The target was a DUF4183 domain-containing protein from the Bacillus cereus group, DUF marking a domain of unknown function; the sequence below may be one domain of a longer protein.

Target sequence: MKKRNIQHINNASHLQSIGPTFPPFVTPHPRILKSDNLIYFALGNGKKMVFTNSDAIPQLSTSKILSSQEYSYANLFINGFLQPTVLYTIEKGCLILLTNEAPSVNVPVMLQFIVNYI

The site combined strand residues (V50, T52, T89, E91, C94, I96, L97) with loop residues (K47 to M49, V86, L87, K92, G93 and L98 to N100). Much of it was hydrophobic, with V50, I96 and L98 prominent, while E91 and the lysines added charge. The binder was an antibody Fv. Its residues carry the prefix H: or L: for the heavy or light chain and are numbered sequentially along each chain; residues without a prefix belong to the target.

Starting binder, VH then VL: VH: QVQLQESGPGLVKPSETLSLTCTVSGYSIDSNDFWGWIRQPPGKGLEWIGSIHHSEYTKYNPSLKTRVTISVDTSKNQFSLKLSSVTAADTAVYYCARKGFLKGSKTPVLTPVLDIWGQGTMVTVSS VL: QSALTQPPSASGSPGQSVTISCTGTSSDIGDNNYVSWYQQHPGKAPKLMIYEVSDRPSGVPDRFSGSKSGNTASLTVSGLQAEDEADYYCSSGEGKLTWVFGGGTKLTVL

Co-folded model of the target and the binder:
């Protein structure tokens, strides 16, 4: 921290900063928070509005459908588009879509669970 | 026209297992609906027991969860209730019902409702 | 386990209006639009009368209306008729996979 100049107008021909310097305030470097990014991946069939663990495509999934106590937050993507949370409900092992129409045949239905550790 | 009909023994001995079947006609149980059991002790109110999706996903009333099993047989268009270790407190009329989803006016999303009920069957637990 | 509280009885004369209350928590009622009402005549199965707080399924007369304020939902039966004498249950679909009923209200038409 640079010392402020304390100056009186009595001698304006010479300006010199005189005073104690303070050591810089050092804030801790931010720590990278450890997080898991878990994926439940399924496909629409034009009719299905209720997706369970049995609908998962295992090769593309790293997680079952988690309960709200097992993640920090979740995102639903249908055909790559993030869905507002009011359009669906997640419970352990079950995703219910509350929209008027089901995802079409082979449309990706992906739940992303983010788990942040303290 | 969708109809639900309960069937099973009307008398069950204490400590035994109560077993009921609901037959669904005019509609496939292989749907997005949930299929539920509700009971009503004589002169008392309604109590939700649990529900099942045709994928076999189940959800139970926590107060009964340790004694309840609900199952589904899609080939017969039926779902069933088993309640173990019964006592006189389990004497009730047992209803099966469809938990469907209807569009309302207040939100852009579907609302869960118990829109179709069976006629109910009385089960008495007596020694 | 979360209980919805209803008065045990209500009454009115033919042609009058009667309101039945249903009180719960914010998660049961106040912040929850999955509130429904069921009518049950003696010896019969319940019938859905109101869903999503105030919507009527097809075949339910418009003299049945629903509303909510704060943590209290209300069913109003206007133009009271003899056949409206029944038990009335409110319900909440907590989490959409679970289901809870109020204790019921016996409506008497005088």
């Amino acid at each position: 921290m640079k010392k402020r100049n304390i100056q009186h107008i009595n001698n304006a021909s010479h300006l010199q900063s005189i005073g104690p310097t303070f050591p810089p305030f050092v804030t801790p470097h931010p720590r990278i928070l450890k997080s898991d990014n878990l994926i439940y991946f399924a496909l629409g069939n034009g009719k299905k509005m209720v997706f369970t663990n049995s609908d998962a495509i295992p090769q593309l999934s790293t997680s079952k459908i988690l309960s709200s106590q097992e993640y920090s937050y979740a995102n639903l993507f249908i055909n790559g588009f993030l869905q507002p949370t009011v359009l669906y409900t997640i419970e352990k092992g079950c995703l219910i879509l509350l929209t008027n129409e089901a995802p079409s045949v082979n449309v990706p239905v992906m739940l992303q669970f983010i788990v942040n550790y303290i | 026209q969708v109809q639900l009909q309960e069937s099973g023994p009307g008398l069950v001995k204490p400590s035994e297992t109560l077993s009921l079947t609901c037959t669904v006609s005019g509609y496939s149980i292989d749907s997005n609906d949930f299929w539920g059991w509700i009971r009503q002790p004589p002169g008392k109110g309604l109590e939700w027991i649990g529900s099942i999706h045709h994928s076999e996903y189940t959800k139970y009333n926590p107060s009964l969860k340790t004694r309840v099993t609900i199952s589904v047989d899609t080939s017969k268009n039926q779902f069933s209730l088993k309640l173990s270790s019964v006592t006189a407190a389990d004497t009730a009329v047992y209803y099966c019902a469809r938990k469907g989803f209807l569009k309302g006016s207040k939100t852009p999303v579907l609302t869960p409702v118990l829109d179709i009920w069976g006629q109910g069957t009385m089960v008495t637990v007596s020694s | 386990q979360s209980a919805l509280t209803q008065p045990p009885s209500a009454s009115g004369s033919p042609g009058q209006s009667v309101t039945i209350s249903c009180t719960g928590t914010s998660s049961d009622i106040g912040d929850n639009n999955y509130v429904s009402w069921y009518q049950q005549h003696p010896g019969k199965a319940p019938k859905l009368m109101i869903y999503e707080v105030s919507d009527r399924p097809s075949g339910v007369p418009d003299r049945f209306s629903g509303s909510k304020s704060g943590n209290t939902a209300s069913l109003t039966v206007s133009g009271l008729q003899a056949e409206d004498e029944a038990d009335y249950y409110c319900s909440s679909g907590e989490g959409k996979l679970t289901w809870v009923f109020g204790g019921g209200t016996k409506l008497t038409v005088l």

In the starting model, H:F34 in CDR-H1 sat against V50 and I96, and its neighbor H:N32 hydrogen-bonded through its side chain to the backbone of K47 and M49. In CDR-H2, H:Y57 covered T52, K92, G93 and C94, and H:K59 formed a salt bridge with E91. CDR-H3 and CDR-L3 supplied the remaining contacts. Nobody measured binding here: structures and outcomes alike were computed by a structure prediction model. Each round was compared with the reference, the best design up to that point.

The opening round paired two mutations, Y to F at position H:57 and L to I at position L:97, and predicted binding worsened. The starting design remained the reference. H:Y57 had touched T52, K92, G93 and C94, and its side chain had hydrogen-bonded to the backbone of K92. The phenylalanine kept only C94. In CDR-L3, the isoleucine still met E91 and I96 but lost C94, and H:F101 moved off I96. Phenylalanine lacks the hydroxyl needed for the K92 bond, which probably mattered, but the two mutations were not separated.

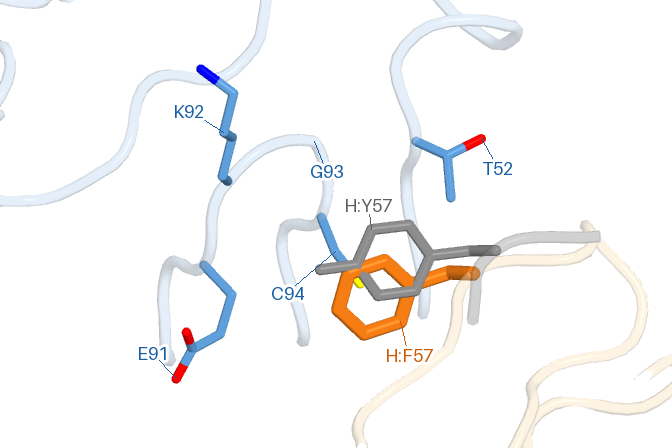
H:Y57F, with the old side chain in gray, the new one in orange and target residues T52, E91, K92, G93 and C94 in blue. Here and below, any dashes link polar atoms that lie close in one sampled model; only those that persist from model to model count as bonds in the text.

Status of G to S at position L:95, in CDR-L3: predicted affinity retained from the reference, which did not change. The glycine had made only slight contact with T89 and E91. The serine side chain formed a hydrogen bond to E91, a reasonable partner for a small polar group beside an acid. That extra bond brought no clear predicted gain.

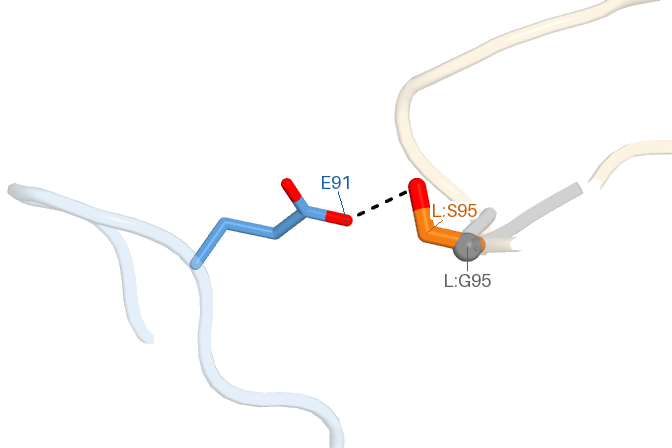
L:G95S beside target residue E91.

Mutant: P to G at position H:108, in CDR-H3; classification: predicted affinity-neutral. The reference stayed in place. The proline had no steady contact with the target, and the glycine only grazed N100. The rest of the loop shifted more: H:F101 exchanged L98 for M49 and V50, while H:L110 gained M49 but lost its backbone-to-backbone hydrogen bond with L98. H:V109 also left L87. These gains and losses may have offset one another.

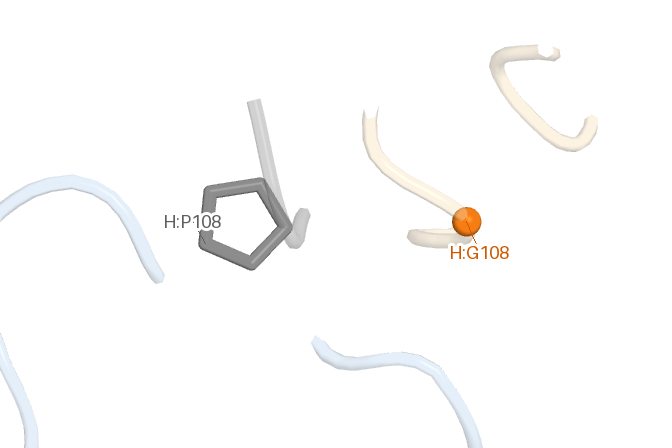
H:P108G, with the old binder laid onto the new pose and no target residue close enough to be drawn.

The next round tested F to V at position H:34, in CDR-H1, and predicted binding worsened greatly. The mutation was not carried forward. The phenylalanine had rested on V50 and I96. With valine, the model gave no reliable placement for the binder, so there were no new contacts to compare. Valine is also hydrophobic but smaller and not aromatic, so it probably could not fill the same space.

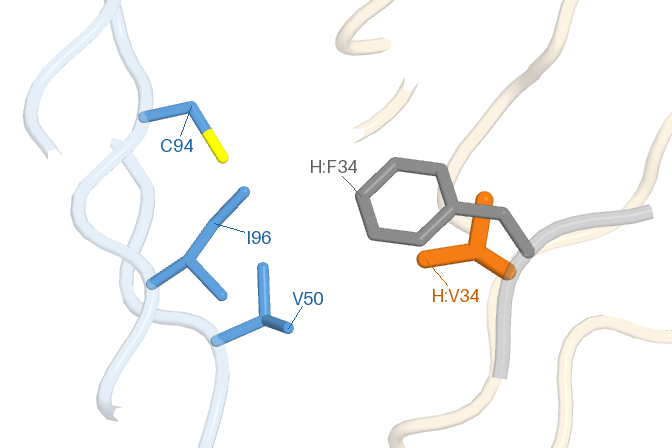
H:F34V near target residues V50, C94 and I96.

Status of P to I at position H:112, late in CDR-H3: predicted affinity improved over the reference, and the mutant became the new reference. The proline had made no steady contact, whereas the isoleucine reached I96 and L98. A larger aliphatic side chain plausibly suited that hydrophobic patch. Other contacts were rearranged too. H:F101 gained M49 but lost L98, H:V109 left L87, and L:K96 left T89. The backbone of L:G95 now hydrogen-bonded to T89, and that of L:L97 to E91.

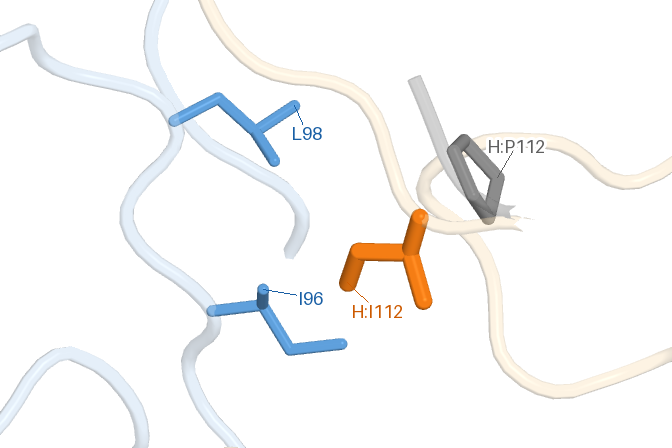
H:P112I near target residues I96 and L98.

Mutant: G to M at position L:95, now tested with H:I112 in place; classification: predicted affinity-reducing. The reference kept its glycine. The methionine preserved the backbone hydrogen bond to T89 and added contact with L98, while H:F101 lost M49. On contacts alone the change looked roughly even, so they do not explain the result. The long side chain may have been too bulky for this spot.

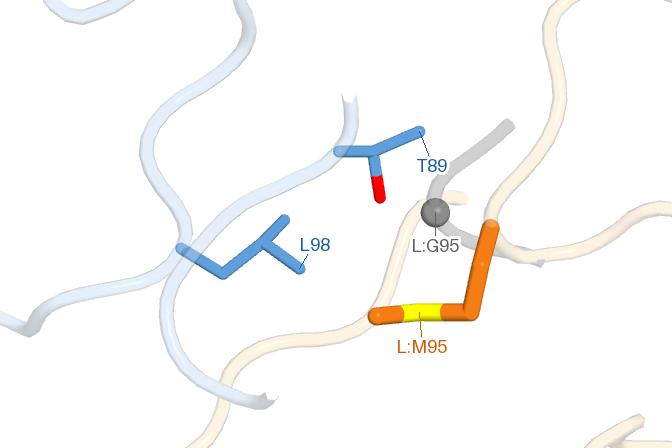
L:G95M near target residues T89 and L98.

Two mutations came next, V to A at position H:109 and L to K at position L:97, and together they worsened predicted binding. Neither was kept. H:V109 had made slight contact with L98 and N100; the smaller alanine sat against V86 and L98. L:L97 had touched E91, C94 and I96 and had bonded to E91 through its backbone, but the lysine held no steady contact. H:Y57 also lost T52 and K92, including its hydrogen bond there. A charged side chain probably fitted poorly beside I96, though the pair leaves the cause unsettled.

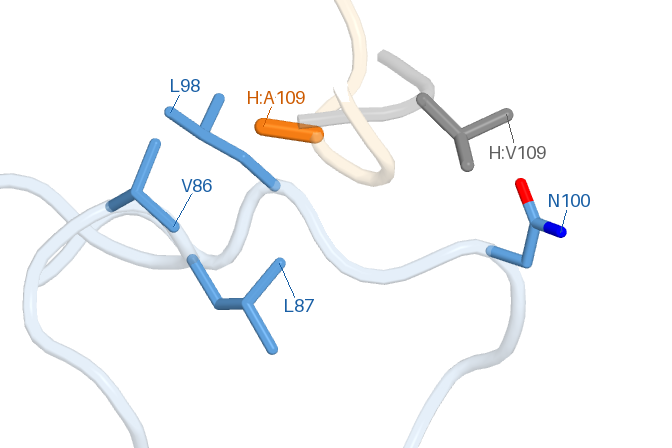
H:V109A near target residues V86, L87, L98 and N100.

Status of F to Y at position H:34: predicted affinity greatly diminished versus the reference, which therefore kept F34. Tyrosine retains the aromatic ring and adds a hydroxyl. The phenylalanine had sat against V50 and I96, but the model again found no dependable placement for the mutant, leaving no contacts to read. The added polar group was probably unwelcome against such hydrophobic neighbors.

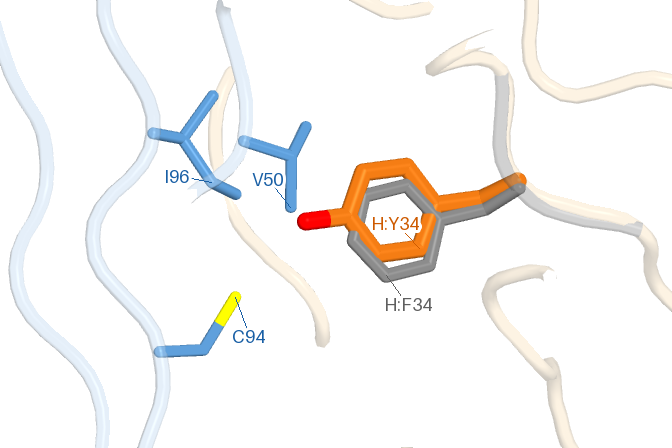
H:F34Y laid onto the earlier design's pose, near target residues V50, C94 and I96.

Mutant: N to Y at position H:32 with F to W at position H:101; classification: strongly affinity-reducing, as predicted. Neither mutation entered the reference. H:N32 had hydrogen-bonded to the backbone of K47 and M49 and touched K48 and M49, while the tyrosine kept only its contact with M49. The tryptophan at H:101, in CDR-H3, still met M49, V50 and I96, and its side chain added a hydrogen bond to the backbone of L97. The losses at H:32 are the likelier reason, but the mutations were not tested apart.

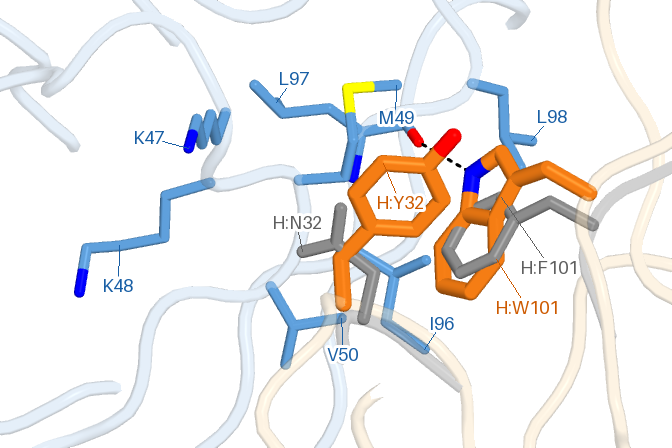
H:N32Y and H:F101W near target residues K47, K48, M49, V50, I96, L97 and L98.

Another pair followed, N to E at position H:32 and Y to V at position H:57, and predicted binding worsened. The reference was unchanged. The glutamate still touched K48 and M49, and its side chain hydrogen-bonded to the backbone of M49 and V50 instead of K47 and M49. The valine kept T52 and C94 but lost K92 and G93, along with the hydrogen bond to the K92 backbone. Valine is smaller and cannot make that bond, which may explain much of the drop, although H:32 changed as well.

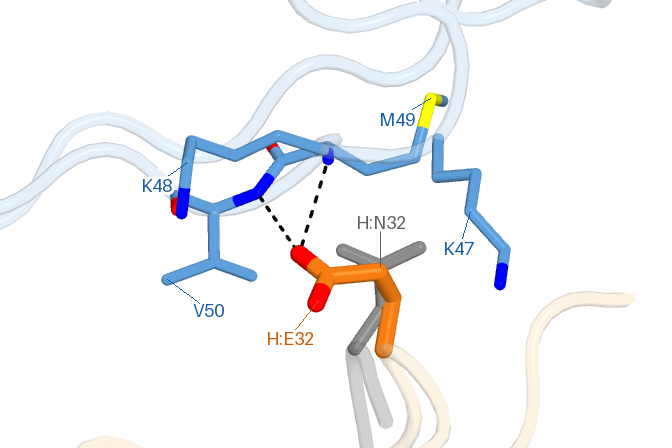
H:N32E near target residues K47, K48, M49 and V50.

Status of G to I at position H:104, in CDR-H3, together with W to D at position L:99, in CDR-L3: predicted affinity improved over the reference. Both were carried forward. Neither position had steady target contact before or after. Elsewhere, L:K96 gained T89 and L98, but H:I112 lost I96 and L98, and the backbone of L:G95 lost its hydrogen bond to T89. The contacts do not account for the gain, and it cannot be assigned to either mutation.

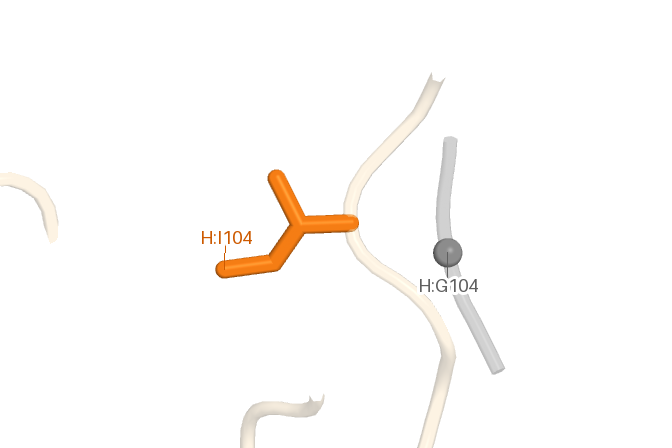
H:G104I, with no target residue close enough to be drawn.

Mutant: I to V at position H:29, in CDR-H1; classification: predicted affinity-neutral. The reference kept its isoleucine. Neither side chain held steady contact with the target, and no other contact changed. The swap between two similar aliphatic residues was a small one, in keeping with the flat result.

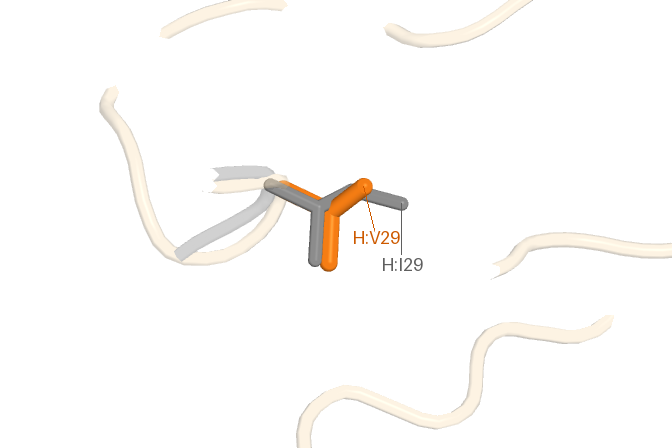
H:I29V, with no target residue close enough to be drawn.

P to G at position H:108 returned, this time with Y to D at position L:34, in CDR-L1, and predicted binding held. The reference stayed as it was. The proline had made slight contact with L87, L98, T99 and N100, and the glycine instead formed a hydrogen bond to N100 through its backbone. H:V109 moved from V86 to L98. L:34 had no steady contact as either residue, which may be why even a change from aromatic to acidic made little difference.

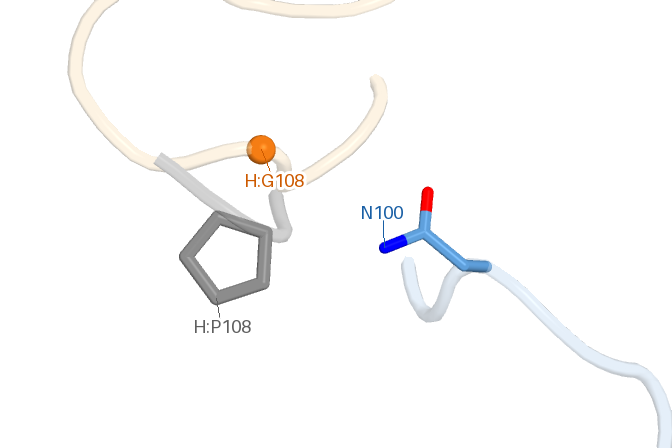
H:P108G beside target residue N100.

Status of F to N at position H:34 combined with Y to F at position H:57: predicted affinity greatly diminished versus the reference, and neither mutation was adopted. The asparagine made only slight contact with I96, where the phenylalanine had covered V50 and I96. H:F57 kept T52, G93 and C94 but lost K92 and the hydrogen bond to its backbone. L:L97 gained C94. A small polar side chain probably suited the hydrophobic V50 and I96 poorly, though H:57 may have contributed to the loss.

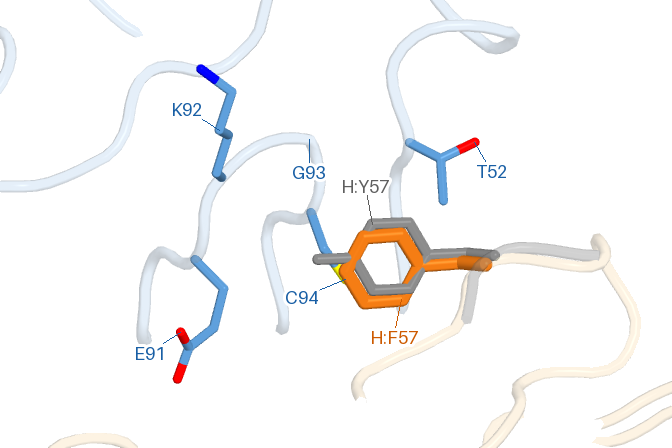
H:Y57F near target residues T52, E91, K92, G93 and C94.

Mutant: L to K at position H:110, in CDR-H3; classification: predicted affinity-neutral. The leucine stayed in the reference. The backbone-to-backbone hydrogen bond with L98 survived, as did the side chain's contact with L98. Contact with T99 gave way to contact with N100, and the lysine side chain also hydrogen-bonded to the N100 backbone. Its long chain could apparently keep some hydrophobic contact while its charged end met a polar partner.

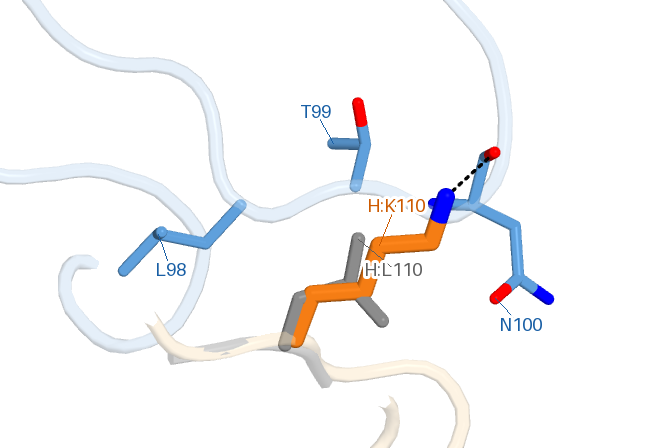
H:L110K near target residues L98, T99 and N100.

The last round repeated G to S at position L:95 on the improved reference, and predicted binding again held. The glycine was retained. It had made only slight contact with E91, and the serine side chain formed a hydrogen bond to E91, as it had on the starting design. One added bond at this spot again seemed to count for little.

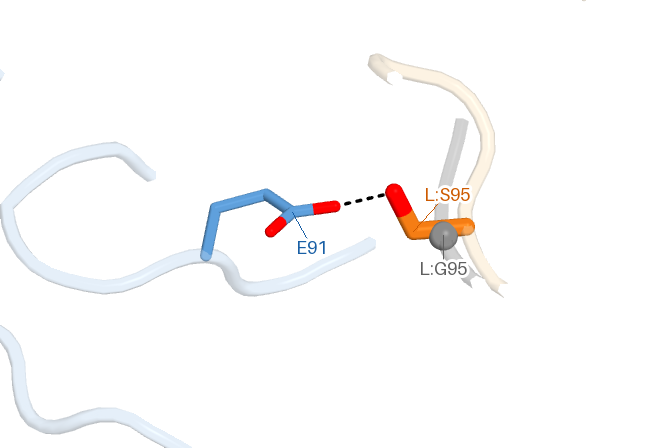
L:G95S beside target residue E91.

The overall best was therefore the starting design with H:P112I, H:G104I and L:W99D. It was predicted to be far better than the start.

Final binder, VH then VL: VH: QVQLQESGPGLVKPSETLSLTCTVSGYSIDSNDFWGWIRQPPGKGLEWIGSIHHSEYTKYNPSLKTRVTISVDTSKNQFSLKLSSVTAADTAVYYCARKGFLKISKTPVLTIVLDIWGQGTMVTVSS VL: QSALTQPPSASGSPGQSVTISCTGTSSDIGDNNYVSWYQQHPGKAPKLMIYEVSDRPSGVPDRFSGSKSGNTASLTVSGLQAEDEADYYCSSGEGKLTDVFGGGTKLTVL

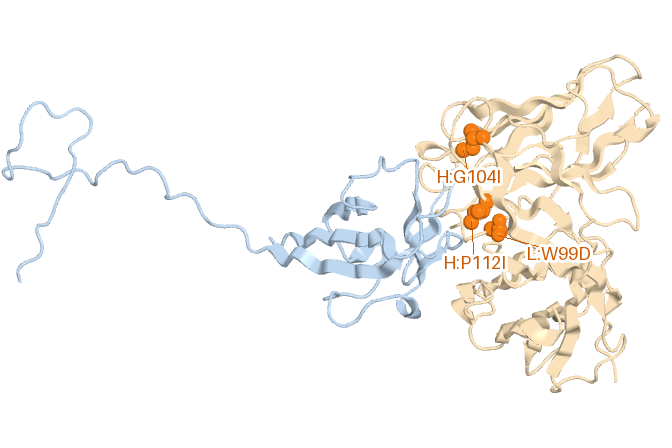
The whole final complex, with the target in pale blue, the binder in pale orange and the changed side chains H:I104, H:I112 and L:D99 as orange spheres.

Taken together, the predictions favored a binder that put an aromatic, wholly hydrophobic side chain against V50 and I96. Phenylalanine at H:34 was the clearest requirement: valine and tyrosine each failed badly alone, and asparagine did so alongside another mutation. Tyrosine at H:57 also looked valuable, since it covered T52, K92, G93 and C94 and bonded to the K92 backbone. Every replacement there came with a second mutation, so that lesson is less certain. The same caution applies to asparagine at H:32, which held the backbone of K47 and M49, and to leucine at L:97, near E91 and I96, where lysine lost its contacts.

Isoleucine was favored over proline at H:112, although its direct contacts with I96 and L98 were absent from the final model. H:I104 and L:D99 helped as a pair, for reasons the contacts do not show. L:95 accepted glycine or serine but not the bulkier methionine, while H:110 tolerated leucine or lysine beside L98 and N100. The salt bridge from H:K59 to E91 persisted in the final model but was never tested by mutation. For this target, the predictions advise against shrinking or adding polarity to the aromatic residue at H:34, and suggest caution about giving up the hydrogen bonds to the K47, M49 and K92 backbone. They also show that an added hydrogen bond does not by itself promise a gain.